The target is an Fe2OG dioxygenase domain-containing protein from Myxococcota.

Target sequence: MGRYAPIDASAPPLITLDDFFTPEACARVIRDAEARGFEVASIAYRDGTRVDPAARNNARVTFEDESLRTELFERAAPHLPSLHGERPVGLNERLRVYRYEPGQRFTTHRDGWVQRPDGSRSRLTSMIYLSEVEAGGETWFPSLDRGITPRTGRAVFFQHSLLHASRPVIRGTKYVLRSDVYYV

Starting binder sequence: KNLDRKVKVLMNIDGEDYAIPFSPEEFKKLIEIASPENRKILEEAYEKIFLSDEDLSEDQMAELLFKGVSEDDEELQEYLDELIEEIAKKR

Predicted starting complex, target first:
Amino acid sequence: MGRYAPIDASAPPLITLDDFFTPEACARVIRDAEARGFEVASIAYRDGTRVDPAARNNARVTFEDESLRTELFERAAPHLPSLHGERPVGLNERLRVYRYEPGQRFTTHRDGWVQRPDGSRSRLTSMIYLSEVEAGGETWFPSLDRGITPRTGRAVFFQHSLLHASRPVIRGTKYVLRSDVYYV
Amino acid sequence: KNLDRKVKVLMNIDGEDYAIPFSPEEFKKLIEIASPENRKILEEAYEKIFLSDEDLSEDQMAELLFKGVSEDDEELQEYLDELIEEIAKKR
């Protein structure tokens, strides 16, 4: 019932694909995101929404780009597993770029599912690293004892409820294109 | 002893972040709601987070908590969902 989806143990918890995007495409997405303007991400608490640097202190921008969304899904689809007897059908129409500068991080959390009016439900988190960093900035998955290093054009797809964190960037700037994969 | 400490459930839903901090008293409510299997795990987490002198990071505390918050514990999941929905209504 809840926003917390159980891991489907019959499928990989996490998939990586190198060279998923070209460096040129990554640079363009970064440039467009910077032009749109990043905002410091806030966190909703029972008593109000606020910036909480102890939890996360990175920035984000949210946008829609139908051609990018469609291209991403078509490129990803052959690699995506069935989950809970359902199949992937598309990406969230809202895309996000996260920017992490030195010292910025996002502490351990889970993602939750989203349901559309048509009954489809998100089950995978999509992350495409748009840049590399000189040091730090791994996406850390404690239950797998595994870190994923940002590399330009690398994609990561993982089941929503898998615990993860963005470790502090030490040197460089980390950009991640984030979306959700919907299933039916 | 770290009885002034709080441990957070942090969730990202549709790209929006939600946090529920749990004081020792609020954590005890998780223990009371949890299934017998998860209760034991949460009691061990409670001792480590609040009763020991261990210097735990936010990530370490979250990992201890999430170990006992399993998806097959329907009452615990319903409780957490109610707390998240309460926050979401205010956005």
């Amino acid at each position: 019932m809840g926003r917390y989806a159980p891991i489907d143990a019959s499928a990989p918890p996490l998939i990586t694909l190198d060279d998923f995007f070209t460096p040129e495409a990554c640079a363009r997405v970064i440039r467009d995101a910077e032009a749109r303007g990043f905002e410091v991400a806030s966190i909703a608490y029972r008593d109000g929404t606020r910036v909480d640097p102890a939890a996360r202190n990175n920035a984000r921008v949210t946008f829609e780009d139908e051609s990018l969304r469609t291209e991403l899904f078509e490129r990803a689809a052959p690699h995506l597993p069935s989950l809970h007897g359902e199949r992937p059908v598309g990406l969230n129409e809202r895309l996000r770029v996260y920017r992490y500068e030195p010292g910025q991080r996002f502490t351990t959390h889970r993602d939750g599912w989203v349901q559309r009016p048509d009954g489809s439900r998100s089950r995978l988190t999509s992350m495409i690293y748009l840049s590399e960093v000189e040091a730090g900035g791994e996406t850390w998955f404690p239950s797998l004892d595994r870190g994923i290093t940002p590399r330009t054009g690398r994609a990561v797809f993982f089941q929503h409820s898998l615990l993860h964190a963005s470790r502090p960037v030490i040197r460089g700037t980390k950009y991640v294109l984030r979306s959700d994969v919907y299933y039916v | 002893k770290n009885l002034d400490r709080k441990v957070k459930v942090l969730m990202n839903i549709d790209g929006e972040d939600y946090a529920i901090p749990f004081s020792p008293e609020e954590f005890k409510k998780l223990i009371e709601i949890a299934s017998p299997e998860n209760r034991k795990i949460l009691e061990e987490a409670y001792e480590k987070i609040f009763l020991s002198d261990e210097d735990l990071s936010e990530d370490q505390m979250a990992e201890l908590l999430f170990k006992g918050v399993s998806e097959d514990d329907e009452e615990l999941q319903e409780y957490l969902d109610e707390l998240i929905e309460e926050i979401a209504k205010k956005r």

All structures and outcomes here are computed predictions, and none has been tested by experiment.

The first design makes the substitutions N12R and I13V in the binder's first strand. N12 hydrogen-bonds to target R178 and pairs its backbone with target R110 and G112, while I13 rests against target R3. Predicted affinity decreases, so the starting binder remains the parent sequence. V13 still touches target R3, and R12 keeps the backbone pairing but brings its positive charge near target R56 and R178. Repulsion there is a likely cost.

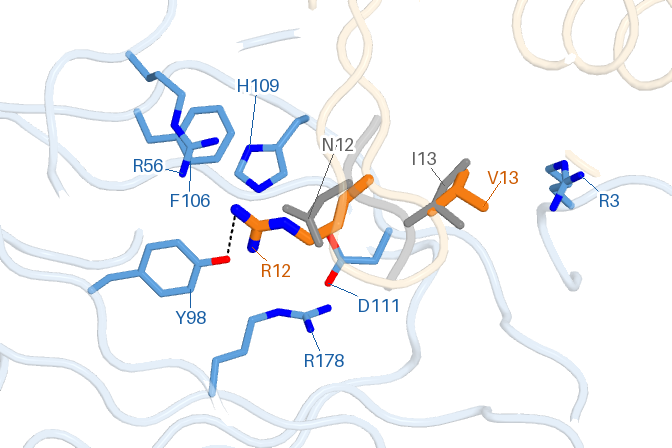
N12R and I13V near target R3, R56 and R178, with old side chains gray, new ones orange and target residues blue. Here and below, any dashes link polar atoms that lie close in one sampled model; the text goes by what most predictions agree on, which may be fewer bonds.

Next come L10G in strand 1 and D17E in strand 2. L10 nestles among target I43, A55, F106 and H109, and D17 forms a salt bridge with target R56. The pair is expected to hurt binding. Glycine keeps only the backbone hydrogen bond to target R110, and the longer glutamate loses the salt bridge despite its unchanged charge. Either loss could be responsible.

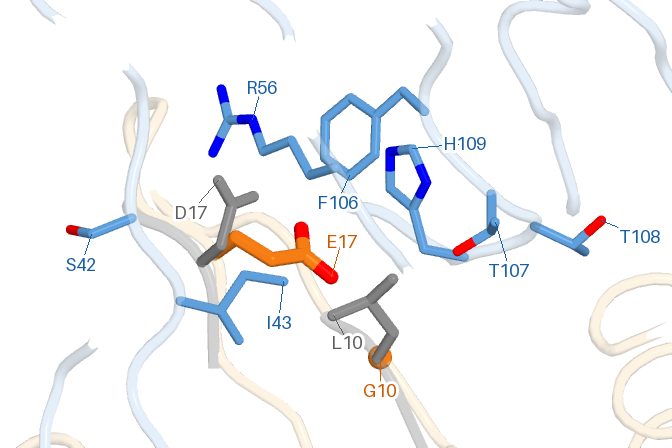
L10G and D17E beside target I43, R56, F106 and H109.

A62V changes a helix 3 residue that touches target T108, and E85Q changes a helix 4 residue that forms a salt bridge with target R3. Predicted affinity increases, and this design becomes the parent sequence. V62 stays against target T108, while Q85 hydrogen-bonds to the backbone of target M1. Elsewhere, binder E26 gains a salt bridge with target R46. Snugger packing or the new polar contacts may help, but neither substitution can be credited alone.

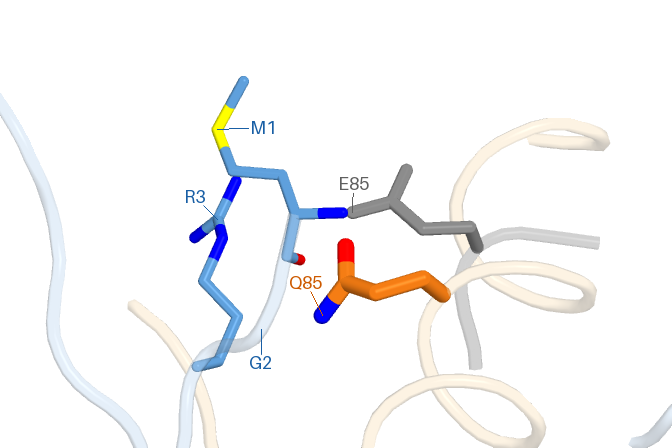
E85Q beside target M1, G2 and R3.

On this new parent, M11F is combined with D14S. M11, in strand 1, lies against target R110 and G112. D14, in the loop between the strands, forms salt bridges with target R94 and R96 and a hydrogen bond with target N92, though it also sits near the acidic target D180. By the model, this design is less likely to bind. Serine keeps the hydrogen bond but neither salt bridge, and F11 loses touch with target G112. The missing charge is a plausible cause.

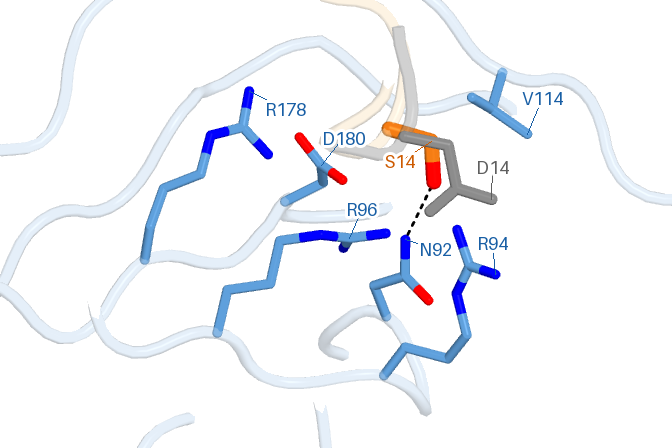
D14S among target N92, R94, R96 and D180.

D14Y replaces the same salt-bridging aspartate, together with F66V in helix 3, where phenylalanine lies against target R110 and L163. Predicted affinity decreases sharply. Y14 leans on target N92, R94 and V114 and hydrogen-bonds to target E93, but makes no salt bridge. V66 reaches only target L163. Lost charge pairing and reduced packing may both contribute.

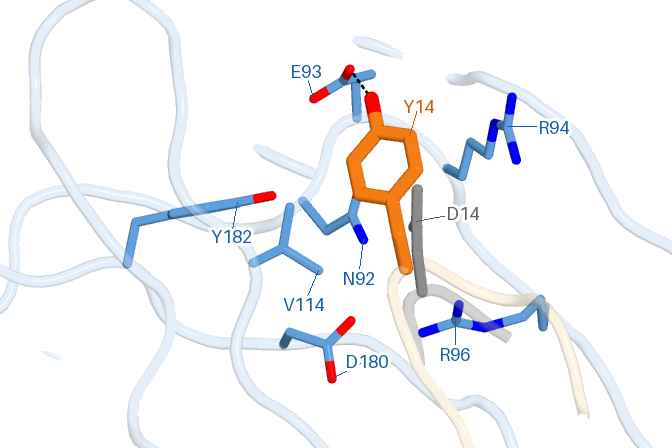
D14Y with target N92, E93, R94 and V114.

The next design pairs I13L with L80M. I13 touches target R3 and G112, whereas L80, in helix 4, only grazes target R110. Predicted affinity is essentially unchanged, and the parent sequence is kept. L13 has the same partners as isoleucine, and M80 makes no lasting contact with the target. Both positions appear to tolerate these modest hydrophobic exchanges.

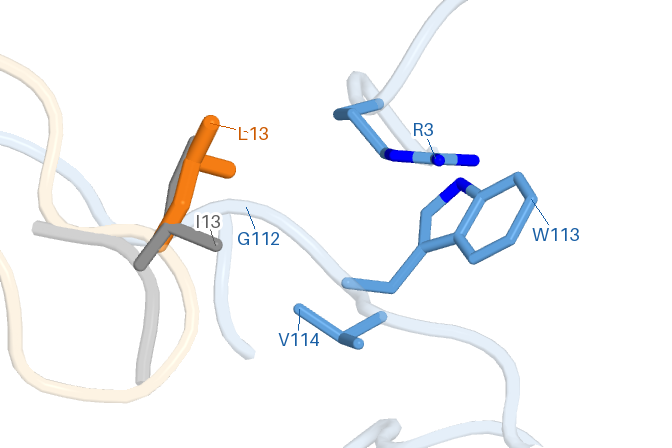
I13L near target R3, G112, W113 and V114.

E26F replaces the helix 1 glutamate that pairs with target R46, and Q85G replaces the glutamine bonded to the backbone of target M1. Together they are predicted to diminish binding greatly. Neither new residue keeps a stable hold on the target. The lost salt bridge may matter, and glycine could also loosen helix 4, since its flexibility makes a helix costlier to form.

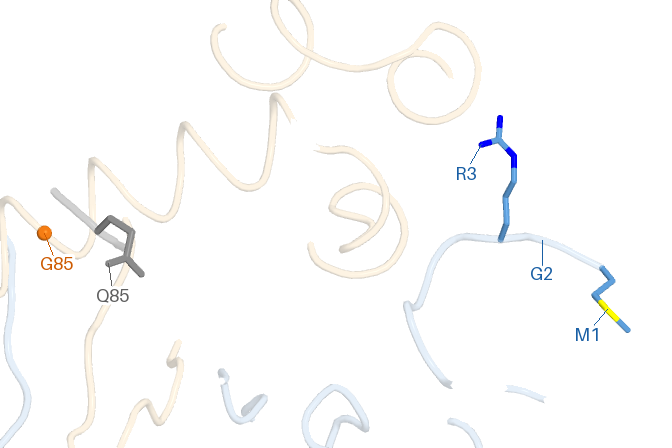
Q85G next to target M1, G2 and R3.

D14Q and F66Y revisit the aspartate paired with target R94 and R96 and the ring lying against target R110 and L163. These substitutions are expected to hurt. Y66 preserves the ring's contacts, while Q14 finds a hydrogen bond to target Y182 but gives up the salt bridges and the bond to target N92. That makes position 14 the likelier source of the loss.

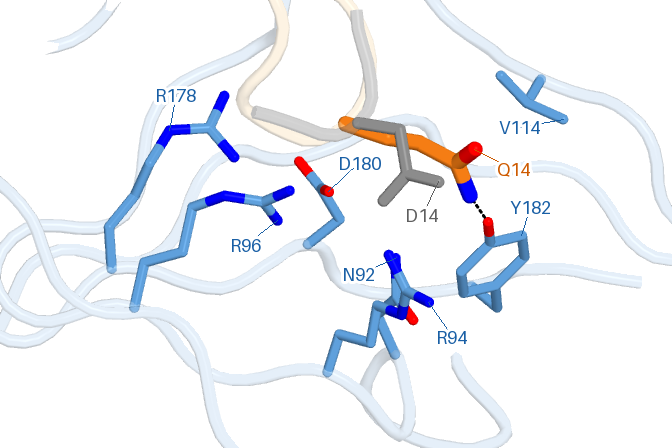
D14Q among target N92, R94, R96 and Y182.

L10A shortens the leucine that touches target I43 and A55 in this parent, and D14E lengthens the acid paired with target R94 and R96. The model finds this design much less likely to bind. A10 makes only a backbone hydrogen bond, to target R110. E14 hydrogen-bonds to target N92 and Y182 but forms neither salt bridge. Lost packing may hurt, and the glutamate suggests that a charge must also be placed at a suitable distance.

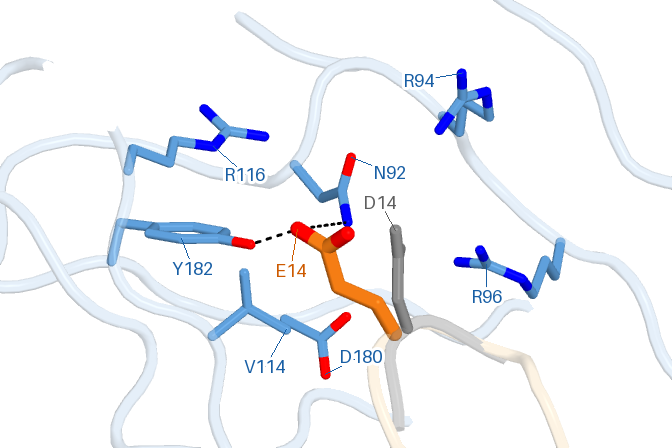
D14E with target N92, R94, R96 and Y182.

V62H alters the valine against target T108, while I87Q alters a helix 4 isoleucine lying across target A44, Y45 and R46. Predicted affinity decreases. H62 hydrogen-bonds to target T107 and T108, and Q87 to the backbone of target A44, but binder E26 loses its salt bridge and binder D59 its bond to the backbone of target T108. Polar groups must shed water to enter an interface, so the new bonds may not repay the loss of nonpolar side chains.

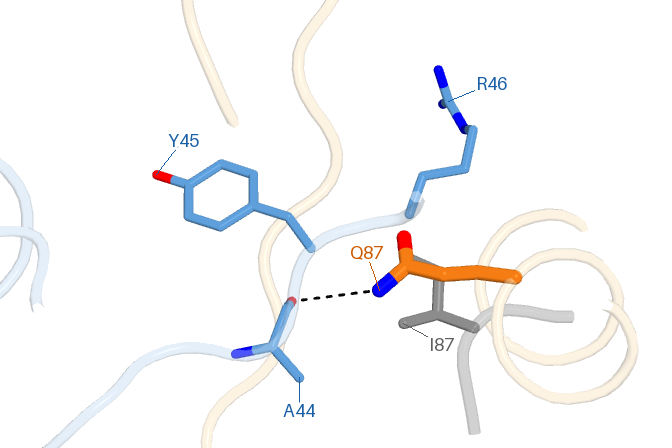
I87Q alongside target A44, Y45 and R46.

P21K changes a strand 2 proline resting on target Y45, and Q85N shortens the amide bonded to target M1. The model expects about the same binding, so the parent sequence stays. K21 still touches target Y45 but approaches the positive target R50. N85 keeps the bond to target M1 and adds one to target R3. The effects may each be small, or they may cancel.

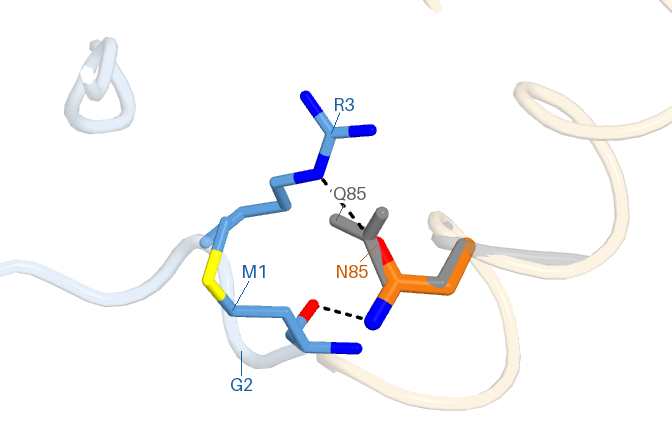
Q85N near target M1, G2 and R3.

K8Q is then combined with D17E. K8, in strand 1, touches target Y45 and forms a salt bridge with target D52, while D17 pairs with target R56. This combination is predicted to diminish binding. Q8 hydrogen-bonds to target Y45, and E17 lies against target I43 and F106, but both salt bridges disappear, which probably explains the decline. Once again, glutamate at position 17 fails to reproduce the aspartate's pairing.

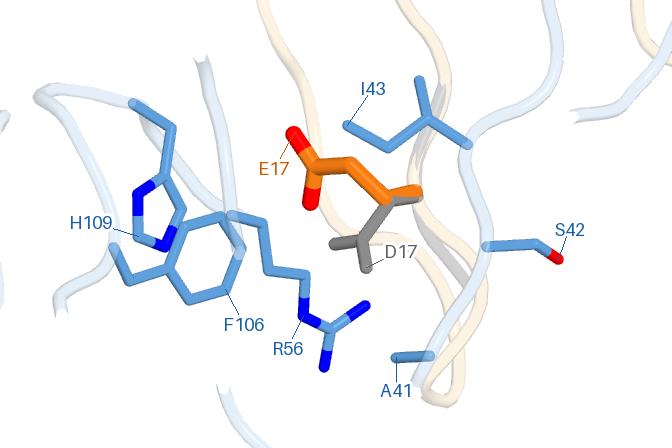
D17E beside target I43, R56 and F106.

A19M enlarges a strand 2 residue that touches target Y45 and pairs its backbone with target A44. It comes with E58D in helix 3, where glutamate only brushes target A54 and T107. The substitutions are predicted to boost binding, and both enter the parent sequence. M19 keeps alanine's partners, D58 has no persistent target contact, and binder L10 now meets target F106. Methionine may cover target Y45 more fully, but the contacts do not clearly explain the gain.

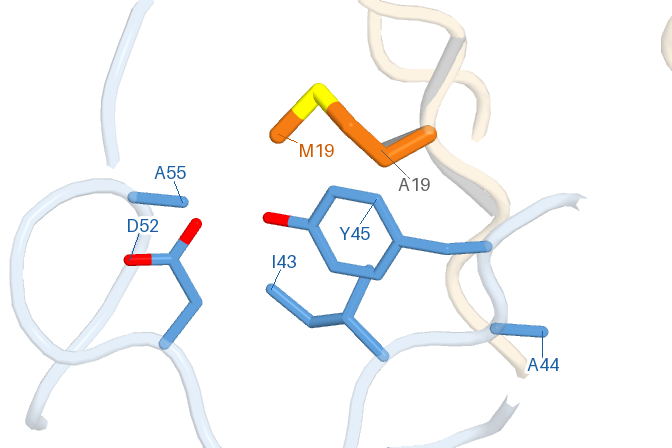
A19M near target I43, A44 and Y45.

From the updated parent, D17N neutralizes the partner of target R56, and R91N replaces the binder's terminal arginine, which touches target A44. A large decrease in predicted affinity follows. N17 retains its backbone bond to target A44 but has no salt bridge, while N91 hydrogen-bonds to target Y45 and T49. Binder K8 also loses its salt bridge. Because asparagine closely matches aspartate in shape, lost charge is a reasonable explanation, though R91N may contribute.

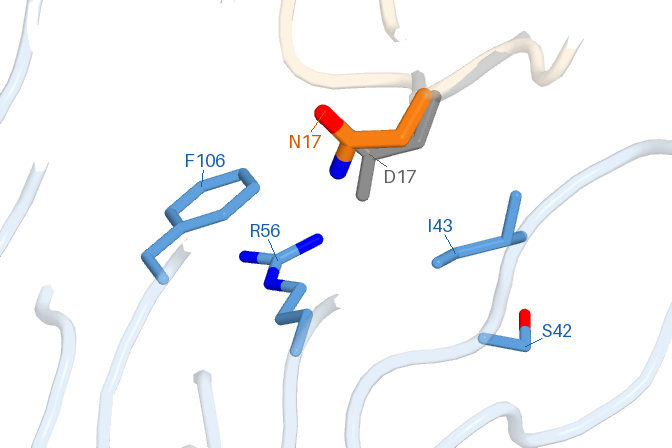
D17N with target S42, I43, R56 and F106.

K8L and E16W put hydrophobic residues in place of the strand 1 lysine paired with target D52 and the strand 2 glutamate paired with target R60. This design is far less likely to bind, according to the model. Neither L8 nor W16 settles against the target. The binder appears to give up complementary charges without receiving any packing in return.

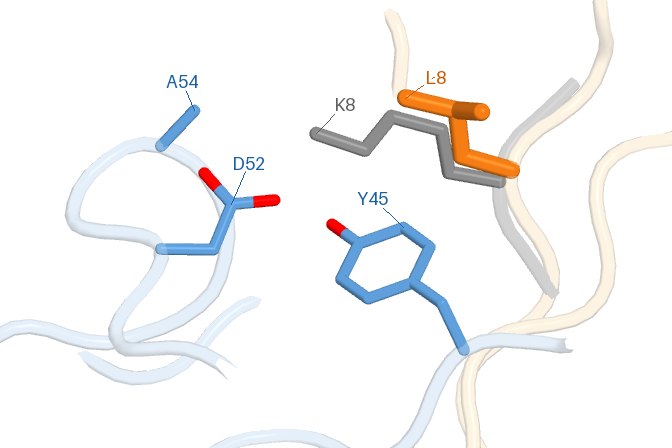
K8L near target Y45, D52 and A54.

D14Q returns, now with E71M. In this parent D14 forms a salt bridge with target R94, and E71, in the loop before helix 4, hydrogen-bonds to target Y4 and the backbone of target I7. The pair is expected to hurt badly. Q14 shifts its contacts toward target W113 and Q115, and M71 merely touches target P6. The drop is larger than in the earlier D14Q design, perhaps because both loops lose their original polar anchors, although the parents also differ.

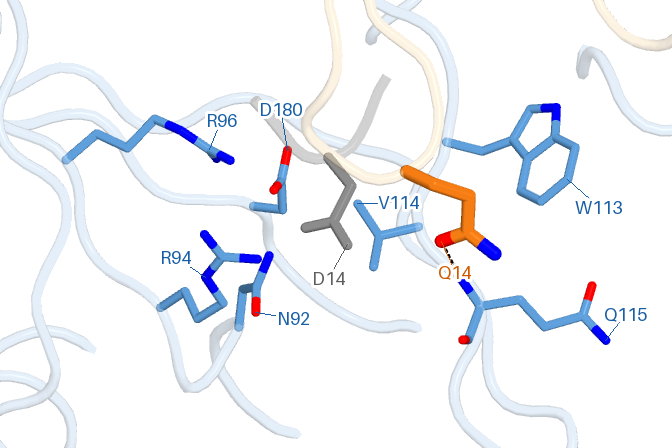
D14Q among target R94, W113, V114 and Q115.

L10R and I13L both alter strand 1, where L10 now rests against target F106 and H109, and I13 against target G2 and G112. Predicted affinity decreases steeply. R10 keeps leucine's neighbors but carries a positive charge close to target R56, while L13 touches target G112, W113 and V114. Since I13L was tolerated in an earlier design, the arginine is the likelier cause.

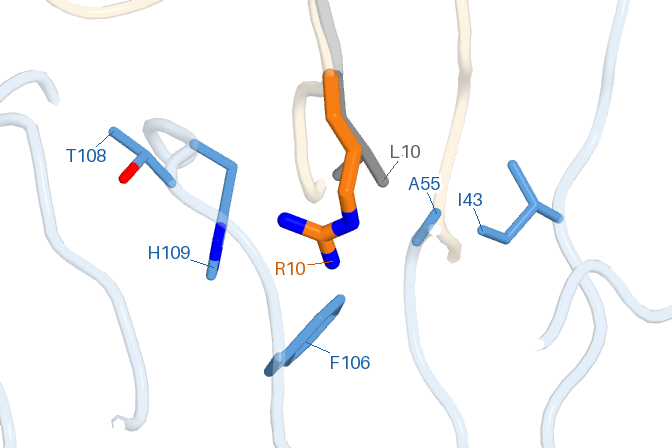
L10R beside target I43, A55, F106 and H109.

The best design carries A19M, E58D, A62V and E85Q. Its predicted binding is far better than that of the starting binder, and its interface is modelled with confidence.

Final binder sequence: KNLDRKVKVLMNIDGEDYMIPFSPEEFKKLIEIASPENRKILEEAYEKIFLSDEDLSDDQMVELLFKGVSEDDEELQEYLDELIQEIAKKR

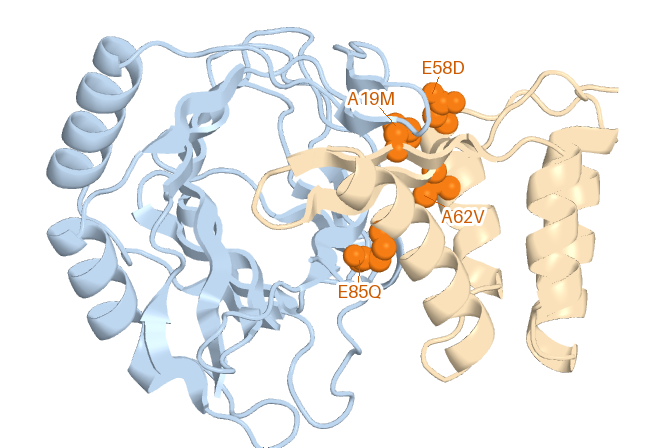
The final complex, with the target pale blue, the binder pale orange and the side chains of A19M, E58D, A62V and E85Q as orange spheres.

Against this target, the predictions favor a binder whose two strands pair with the target backbone: binder positions 10 and 12 with target R110 and G112, and positions 17 and 19 with target A44. The surrounding target surface is rich in arginine, and the favored side chains complement it, with binder D14 facing target R94, E16 facing target R60 and D17 facing target R56. Binder K8 likewise pairs with target D52, and E26 with target R46, while E71 hydrogen-bonds near the target's N-terminus. Aspartate appears to suit positions 14 and 17 particularly, since even glutamate loses the salt bridges there.

Between these polar anchors, the predictions favor nonpolar packing: leucine at binder position 10, methionine at 19, valine at 62, an aromatic ring at 66 and isoleucine at 87. Position 13 accepts isoleucine or leucine, and position 85 suits a neutral amide. Every design changes two residues, so these individual preferences are inferences. The changes to avoid, by the model, are placing arginine at binder position 10 or 12, shrinking L10, putting glycine at 85, and trading well-placed salt bridges for neutral hydrogen bonds or hydrophobic bulk.